Reading a Helical Surface: Changes to a Two-Helix Minibinder

How does a small protein hold a surface that is greasy in some places and charged or polar in others? The target is the bacterial mobilisation domain-containing protein from Algoriphagus. Its site is almost entirely helical. Isoleucine, leucine, valine, phenylalanine and methionine offer nonpolar patches, but lysine, arginine, glutamate, asparagine, glutamine and several histidines lie among them. A binder must bury the first group without stranding the second.

Target sequence: MKEKRENLSWVSVRLKPDIFARLKEESRSLGVSLSHLIRMKLSSETVKIIDTKGILNAIDKVVAEQARVNNNINQLAKHANTYRDKISPEIFLNHTIQMAKHLEHRDFMNKFLKQIYQAIK

The starting binder is a 71-residue minibinder that lays two helices on this site, followed by a short loop region.

Starting binder sequence: MLERFRRASARFRAAMPRYWKLLKDGSEEEAKEAFKEVQKAQEEWIEAATALAGYLYDVAVNGKGGLKDLN

Structure prediction before any mutation:
Amino acid sequence: MKEKRENLSWVSVRLKPDIFARLKEESRSLGVSLSHLIRMKLSSETVKIIDTKGILNAIDKVVAEQARVNNNINQLAKHANTYRDKISPEIFLNHTIQMAKHLEHRDFMNKFLKQIYQAIK
Amino acid sequence: MLERFRRASARFRAAMPRYWKLLKDGSEEEAKEAFKEVQKAQEEWIEAATALAGYLYDVAVNGKGGLKDLN
Repeated sequence: MKEKRENLSWVSVRLKPDIFARLKEESRSLGVSLSHLIRMKLSSETVKIIDTKGILNAIDKVVAEQARVNNNINQLAKHANTYRDKISPEIFLNHTIQMAKHLEHRDFMNKFLKQIYQAIK
Repeated sequence: MLERFRRASARFRAAMPRYWKLLKDGSEEEAKEAFKEVQKAQEEWIEAATALAGYLYDVAVNGKGGLKDLN
């Protein structure tokens, strides 16, 4: 190309063979250079890059804490059942309410986190 | 939002052993009072976890914002 490079920056990227072949055939079909085609596609599209690694890291922290909470609540439930005849009905009710809230929220969260996983696939 | 979740998690993790100790070694009134804190901590943890998951969903599905608000 004889024309002066006007305010262009250089970047080098490796492409998967199927992507490279598709772009090369499209550029040939349209009668433009591969570089021209790439610039056209990047200029004409809004690209939203989702931080998938960041989302997965955050999900991992939620899952880890959920597991710790689940273990603690399970230990409390086992103890309440063992000492059932020695604790007041009100205190025993506290454990059942806590467990019910935990299980309901756990089921909700598991479904919600699955939806997030599907969205970032 | 991640900071809210971390604070809620720490609060809940602290409240449960305190309730357990008082259930074993304290009066019934002390145990009931400690459970009020467990209940409040559990509710805040539920809200913080749900809000964080909702935020992550919005980022993943709608591309709204980055993950900078996680700190």

All structures and outcomes here are computed from models and interface scores; none is measured in an experiment. Every change is made in the binder, and each step is compared with the baseline, the best design so far.

Step 1. What happens when S9R on helix 1 is combined with K32H and L52I on helix 2? Prediction: the trio is a poorer predicted binder, so the baseline stays. Arg9 forms a salt bridge with target Glu65, but the binder's Arg13 loses its own bridge to that residue. His32 gives up Lys32's salt bridge with target Glu90, and Ile52 hardly reaches target Val62, which Leu52 covers. Perhaps the new arginine mostly replaces a charge pairing that already exists.

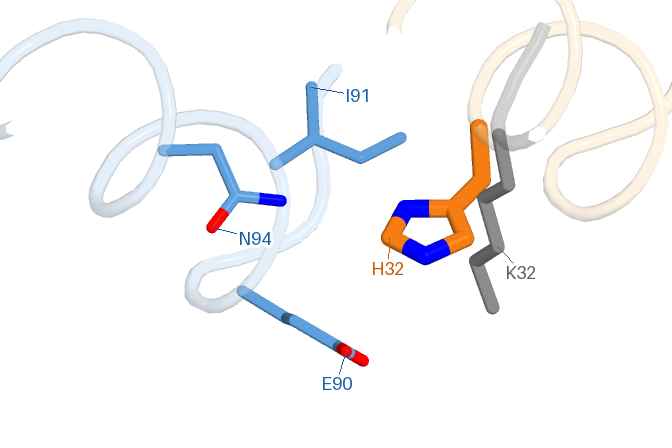
Close-up of K32H near target Glu90, Ile91 and Asn94, with the old side chain gray, the new one orange and target residues blue. Throughout, dashed lines are the polar contacts of just the one model drawn; some don't hold up in repeat predictions, and the text doesn't count them.

Step 2. How does the binder respond to S9T and M16K on helix 1 with V38K on helix 2? Prediction: this is a far poorer predicted binder, and the baseline stays. The model gives no reliable placement for the new side chains, so only the old contacts can be read. Met16 lies against target Asn72, Ile73 and Leu76, Ser9 touches target Glu65, and Val38 is at the edge near target Gln98. A likely factor is the charge that M16K brings to a partly nonpolar patch, though the three changes are not separated.

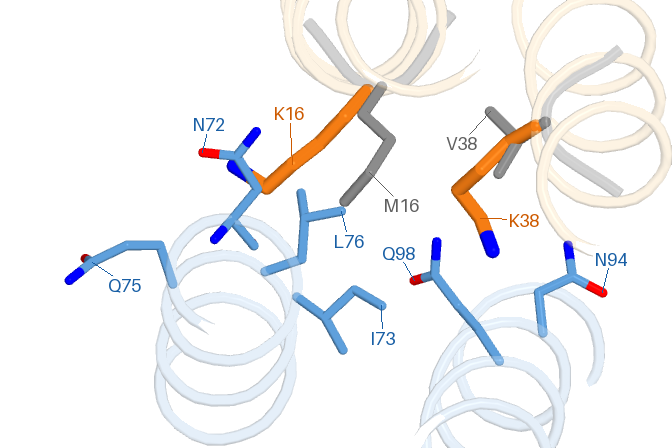
Close-up of M16K and V38K laid onto the earlier design's pose, near target Asn72, Ile73, Leu76 and Gln98.

Step 3. Can I46L and A49L on helix 2, with L70K in the end loop, improve the fit? Prediction: together they make a poorer predicted binder, and the baseline is kept. Yet the contacts grow: Leu46 adds target Lys101 to His105, and Leu49 reaches target Val62, Gln66, His105 and Met109. Meanwhile the binder's Leu67 loses target Asp51 and Gly54. The added bulk may push neighbouring parts out of place.

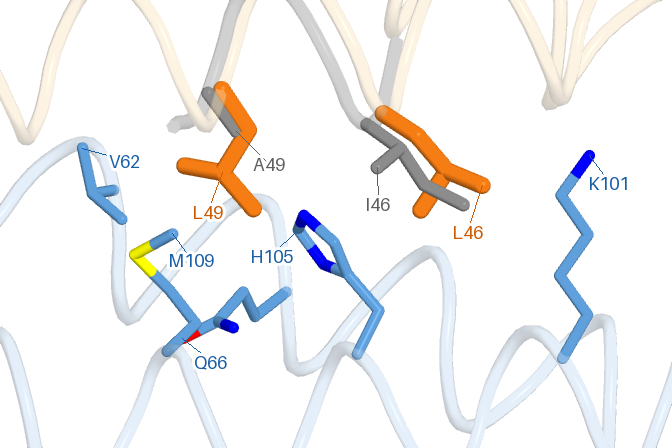
Close-up of I46L and A49L near target Val62, Gln66, Lys101, His105 and Met109.

Step 4. What does A53I, a single change on helix 2, do? Prediction: it is a better predicted binder, and it becomes the baseline. Ala53 touches target Met109 and Phe112; Ile53 keeps both and adds Leu113 and Ile116. The larger nonpolar side chain probably covers more of this greasy patch.

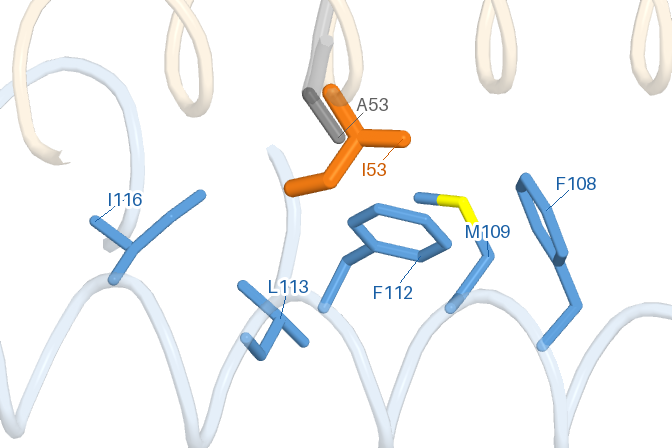
Close-up of A53I near target Met109, Phe112, Leu113 and Ile116.

Step 5. What if R13F on helix 1 joins E28K and W45Y on helix 2? Prediction: the result is about as good a predicted binder as the baseline, which stays. Phe13 loses Arg13's salt bridge with target Glu65 but packs against target Arg68 and Asn72. Lys28 has no steady contact where Glu28 hydrogen-bonds target Ser88, and Tyr45 keeps only target Val69 of Trp45's contacts. The contacts alone don't explain why these losses cost so little.

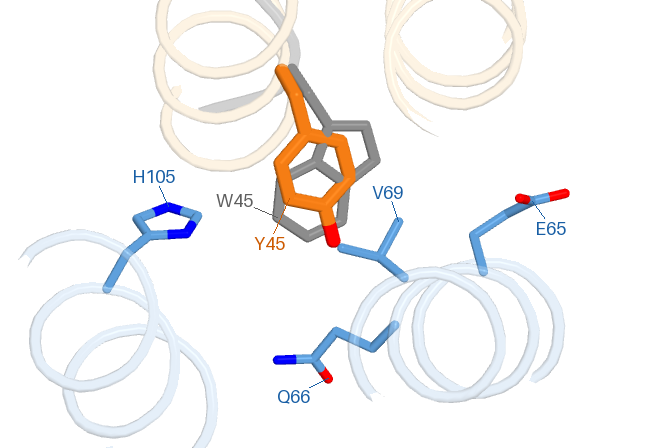
Close-up of W45Y near target Glu65, Gln66, Val69 and His105.

Step 6. How do R13L and M16A on helix 1 fare alongside F35E on helix 2? Prediction: as a predicted binder, this version is level with the baseline, which is retained. Leu13 trades the salt bridge with target Glu65 for packing on target Arg68 and Asn72. Ala16 loses target Ile73 but still meets Asn72 and Leu76. Glu35 stays against target Asn94 and adds a hydrogen bond to it, a polar pairing that may offset some of the lost packing.

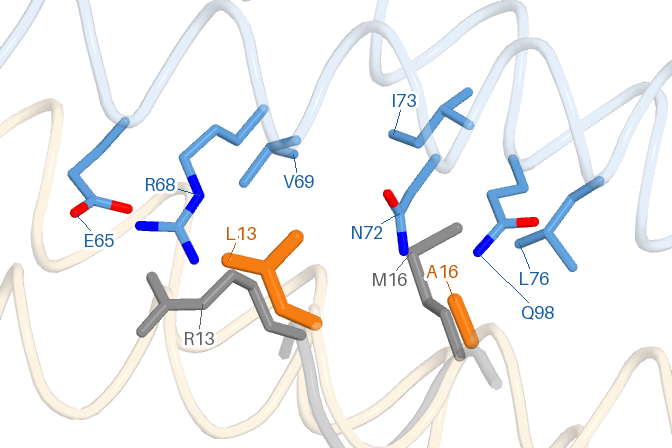
Close-up of R13L and M16A near target Glu65, Arg68, Asn72, Ile73 and Leu76.

Step 7. Does the interface notice M16L on helix 1, with W45F and A51D on helix 2? Prediction: hardly, for the trio is about equal to the baseline as a predicted binder, and nothing is carried forward. Leu16 keeps target Asn72 and Ile73 but loses Leu76. Phe45 retains target Val69 and gives up Gln66 and His105. Residue 51 has no steady target contact before or after, which may be why a charge is tolerated there.

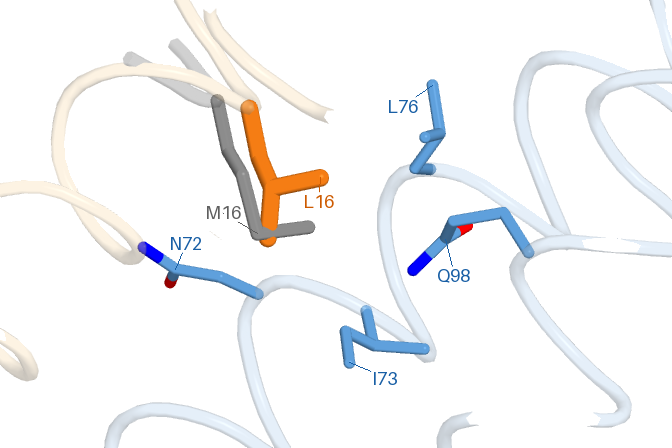
Close-up of M16L near target Asn72, Ile73 and Leu76.

Step 8. What follows from Y19F and L23A on helix 1 together with V59L on helix 2? Prediction: a far poorer predicted binder, so the baseline stands. Phe19 still packs on target His95 but loses Tyr19's hydrogen bond to it. Ala23 scarcely reaches target Ile87, which Leu23 covers, while residue 59 rests on target Ile55 either way. Lost nonpolar bulk at position 23 is one plausible cause, but the lost hydroxyl at 19 cannot be ruled out.

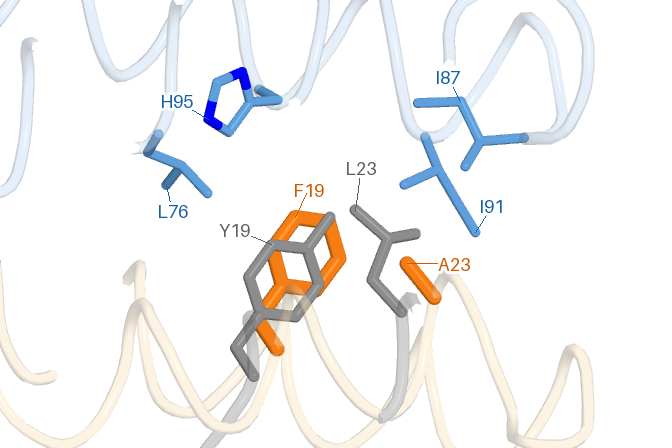
Close-up of Y19F and L23A near target Leu76, Ile87, Ile91 and His95.

Step 9. How does the design take Y19F on helix 1, Y57R on helix 2 and G63K in the loop? Prediction: it becomes a far poorer predicted binder, and the baseline remains. The new side chains have no trustworthy modelled position. In the baseline, Tyr57 packs on target Phe112, Gln115 and Ile116, Tyr19 hydrogen-bonds target His95, and Gly63 only grazes target Lys48. A positive charge at 57 seems ill-suited to its largely nonpolar neighbours, though the blame may be shared.

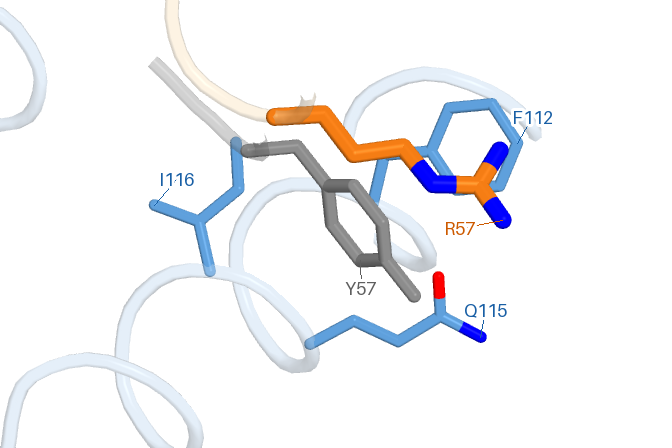
Close-up of Y57R near target Phe112, Gln115 and Ile116.

Step 10. What do K32Q, I46M and I53A, all on helix 2, do together? Prediction: they give a poorer predicted binder, leaving the baseline in place. Ala53 loses target Leu113 and Ile116, the contacts that Ile53 brought. Gln32 still touches target Ile91 but cannot keep the salt bridge with Glu90. Met46 still packs on target His105. Lost nonpolar cover at 53 probably contributes, in line with step 4.

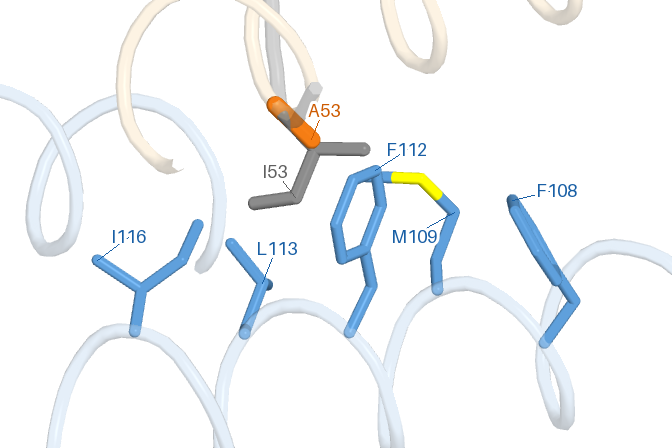
Close-up of I53A near target Met109, Phe112, Leu113 and Ile116.

Step 11. What does I46Y alone do on helix 2? Prediction: it is a poorer predicted binder, and the baseline holds. Ile46 touches only target His105, whereas Tyr46 also packs on target Lys101 and His102 and hydrogen-bonds the backbone of His102. More contacts do not bring a better prediction here; the larger ring may fit at some cost that the contacts don't show.

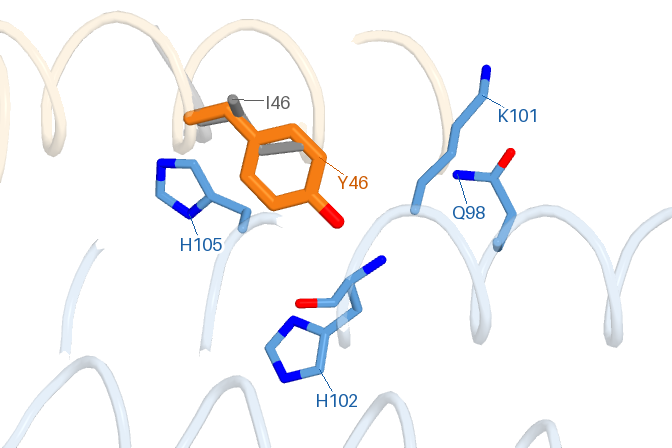
Close-up of I46Y near target Lys101, His102 and His105.

Step 12. How does F12Y on helix 1 work with Q42K and T50N on helix 2? Prediction: the combination is a better predicted binder and becomes the baseline. Tyr12 stays on target Val69, leaves Ile73, and both packs on and hydrogen-bonds target His102. Lys42 keeps a hydrogen bond to target Gln98, and Asn50 keeps one to target His105 while losing contact with Phe108. Elsewhere, the binder's Tyr19 loses target His95 and its Glu43 loses a salt bridge with Lys101. Tyr12's added polar contact may help, but the three changes are not tested apart.

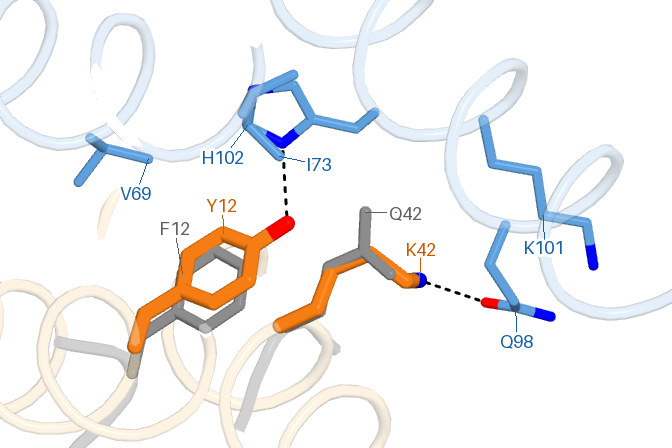
Close-up of F12Y and Q42K near target Val69, Ile73, Gln98 and His102.

Step 13. And I46M by itself on helix 2? Prediction: it is neither a better nor a poorer predicted binder to any clear degree, and the baseline stays. Met46 keeps target His105 and adds His102. Both side chains are nonpolar and of moderate size, which may be why they are interchangeable.

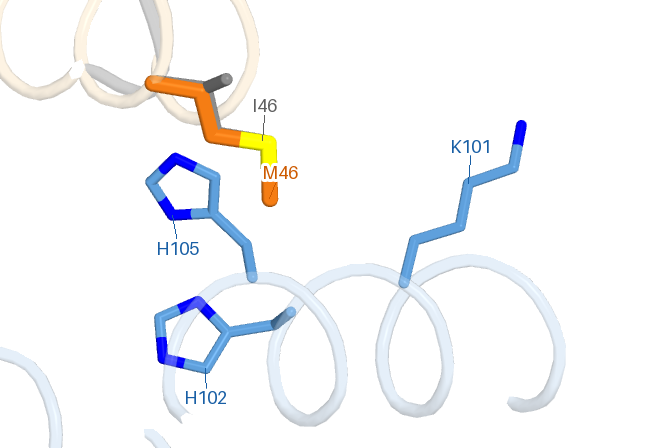
Close-up of I46M near target Lys101, His102 and His105.

Step 14. What happens with W45Y alone on helix 2? Prediction: the swap is about as good a predicted binder as the baseline, which is kept. Trp45 packs on target Val69, His102 and Met109; Tyr45 keeps only Val69. An aromatic ring on that valine may be enough, since the other contacts vanish without a clear penalty.

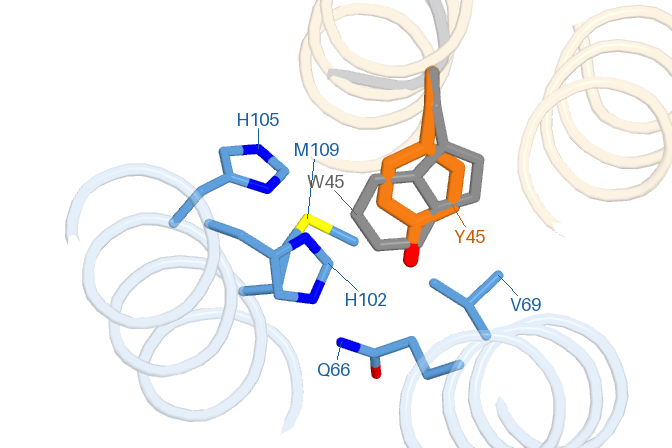
Close-up of W45Y near target Val69, His102 and Met109.

Step 15. What does R6Q on helix 1 achieve? Prediction: no clear shift, so the baseline remains and the variant is a comparable predicted binder. Arg6 sits near target Lys61, a positive charge like its own. Gln6 removes that clash of charges but only grazes Lys61 and Glu65. The repulsion is probably weak at this spot.

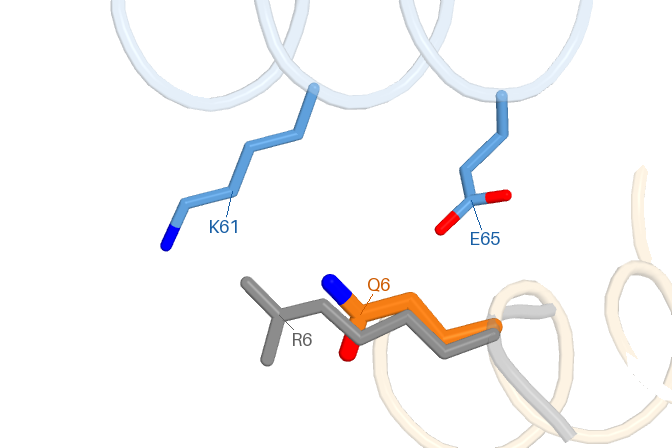
Close-up of R6Q near target Lys61 and Glu65.

Step 16. How does L23M fare on helix 1? Prediction: it matches the baseline as a predicted binder, and the baseline stays. Leu23 packs on target Ala80 and Ile87; Met23 keeps both and adds Tyr83. The two nonpolar side chains are close in size, which fits the even result.

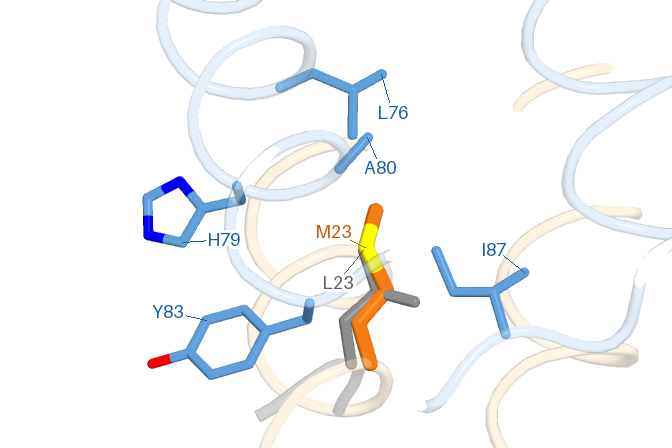
Close-up of L23M near target Ala80, Tyr83 and Ile87.

Step 17. What if the same position takes L23W? Prediction: this one is a poorer predicted binder, and the baseline is unchanged. Trp23 holds target Ile87 and gains His79 and Tyr83, but loses Ala80. Around it, the binder's Met16 loses target Ile73 and its Trp20 loses Asn72. The bulky ring may force its neighbours to shift.

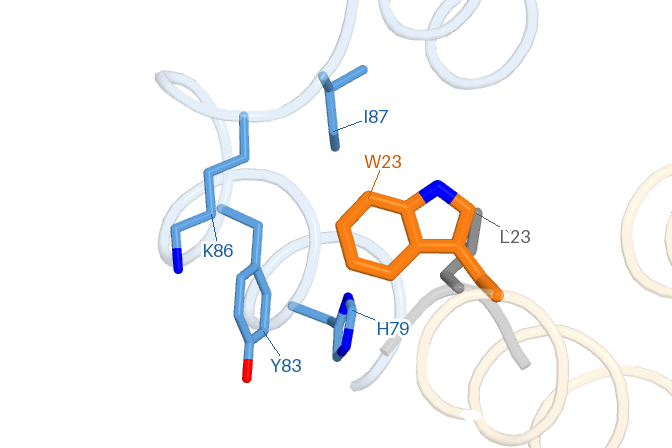
Close-up of L23W near target His79, Tyr83 and Ile87, with the old binder laid onto the new pose.

Step 18. What does G63Y do in the loop? Prediction: as a predicted binder it is about the same, and the baseline stays. Gly63 only skims target Lys48, whereas Tyr63 packs on Lys48 and Ile50, and its backbone hydrogen-bonds Lys48. Why these extra contacts bring no clear gain isn't evident from the model.

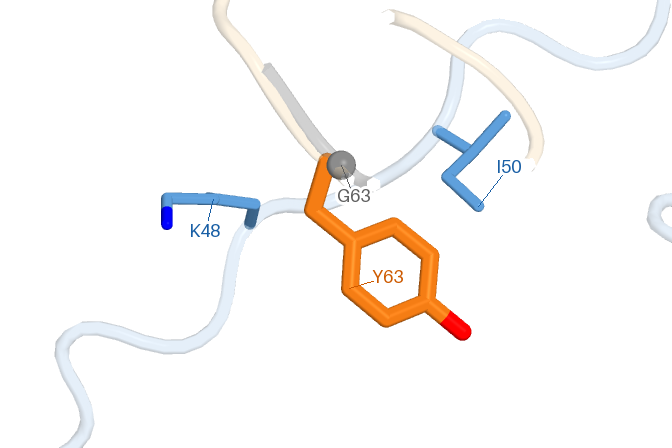
Close-up of G63Y near target Lys48 and Ile50.

Step 19. How do E28D, L52M and L56I, all on helix 2, work as a set? Prediction: the set is a poorer predicted binder, and the baseline stays. The changed residues hold their ground: Asp28 packs on target Ile91, Met52 on Val62, and Ile56 on Ala58 plus Ile116. The losses lie elsewhere, as the binder's Phe35 leaves target His95, Trp45 leaves Met109 and Leu67 leaves Asp51. Small shape differences may disturb the helix's fit, but no single change can be blamed.

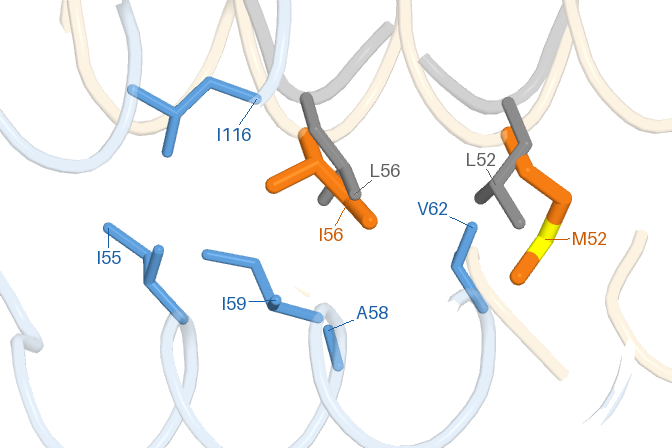
Close-up of L52M and L56I near target Ala58, Val62 and Ile116.

The best design overall is the one from step 12, which carries A53I, F12Y, Q42K and T50N. It is a far better predicted binder than the start.

Final binder sequence: MLERFRRASARYRAAMPRYWKLLKDGSEEEAKEAFKEVQKAKEEWIEAANALIGYLYDVAVNGKGGLKDLN

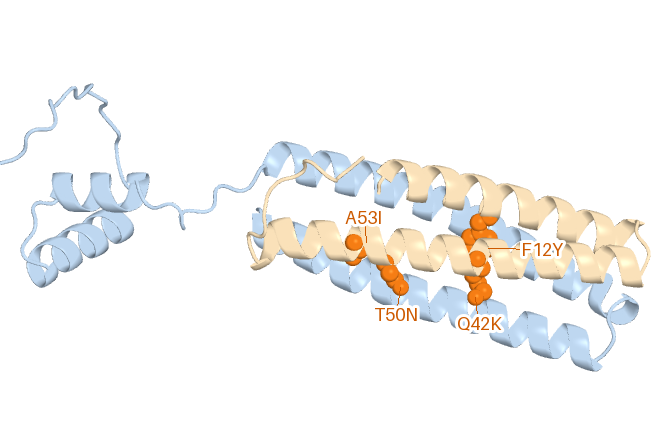
The whole final complex, target pale blue and binder pale orange, with the side chains that differ from the start shown as orange spheres.

What does this target want from a binder? The predictions favor nonpolar cover first. The clearest case is position 53, where isoleucine over target Met109, Phe112 and Leu113 beats alanine when changed alone. Position 23 favors a mid-sized nonpolar side chain over target Ala80 and Ile87: leucine and methionine are equivalent, tryptophan is poorer, and alanine appears only in a much poorer combination. Position 46, facing target His105, accepts isoleucine or methionine but not tyrosine.

Other positions are more forgiving. Tyrosine can replace tryptophan at 45 while it stays on target Val69. Arginine 13 can become leucine or phenylalanine within mixed sets at no clear cost, so its salt bridge with target Glu65 doesn't look essential. At 16, alanine and leucine pass in mixed sets, while lysine occurs in a far poorer one.

Near the target's histidines and Gln98, polar groups that also pack are worth considering: Tyr12, Lys42 and Asn50 arrive together in a better design, though their shares are unknown. Keeping Tyr19 and Tyr57 is prudent, since their replacements appear only in far poorer sets.

What the predictions advise against is bulk where space seems short, and, more tentatively, charge placed over nonpolar patches. They also warn against counting contacts: several changes gain them without becoming better predicted binders.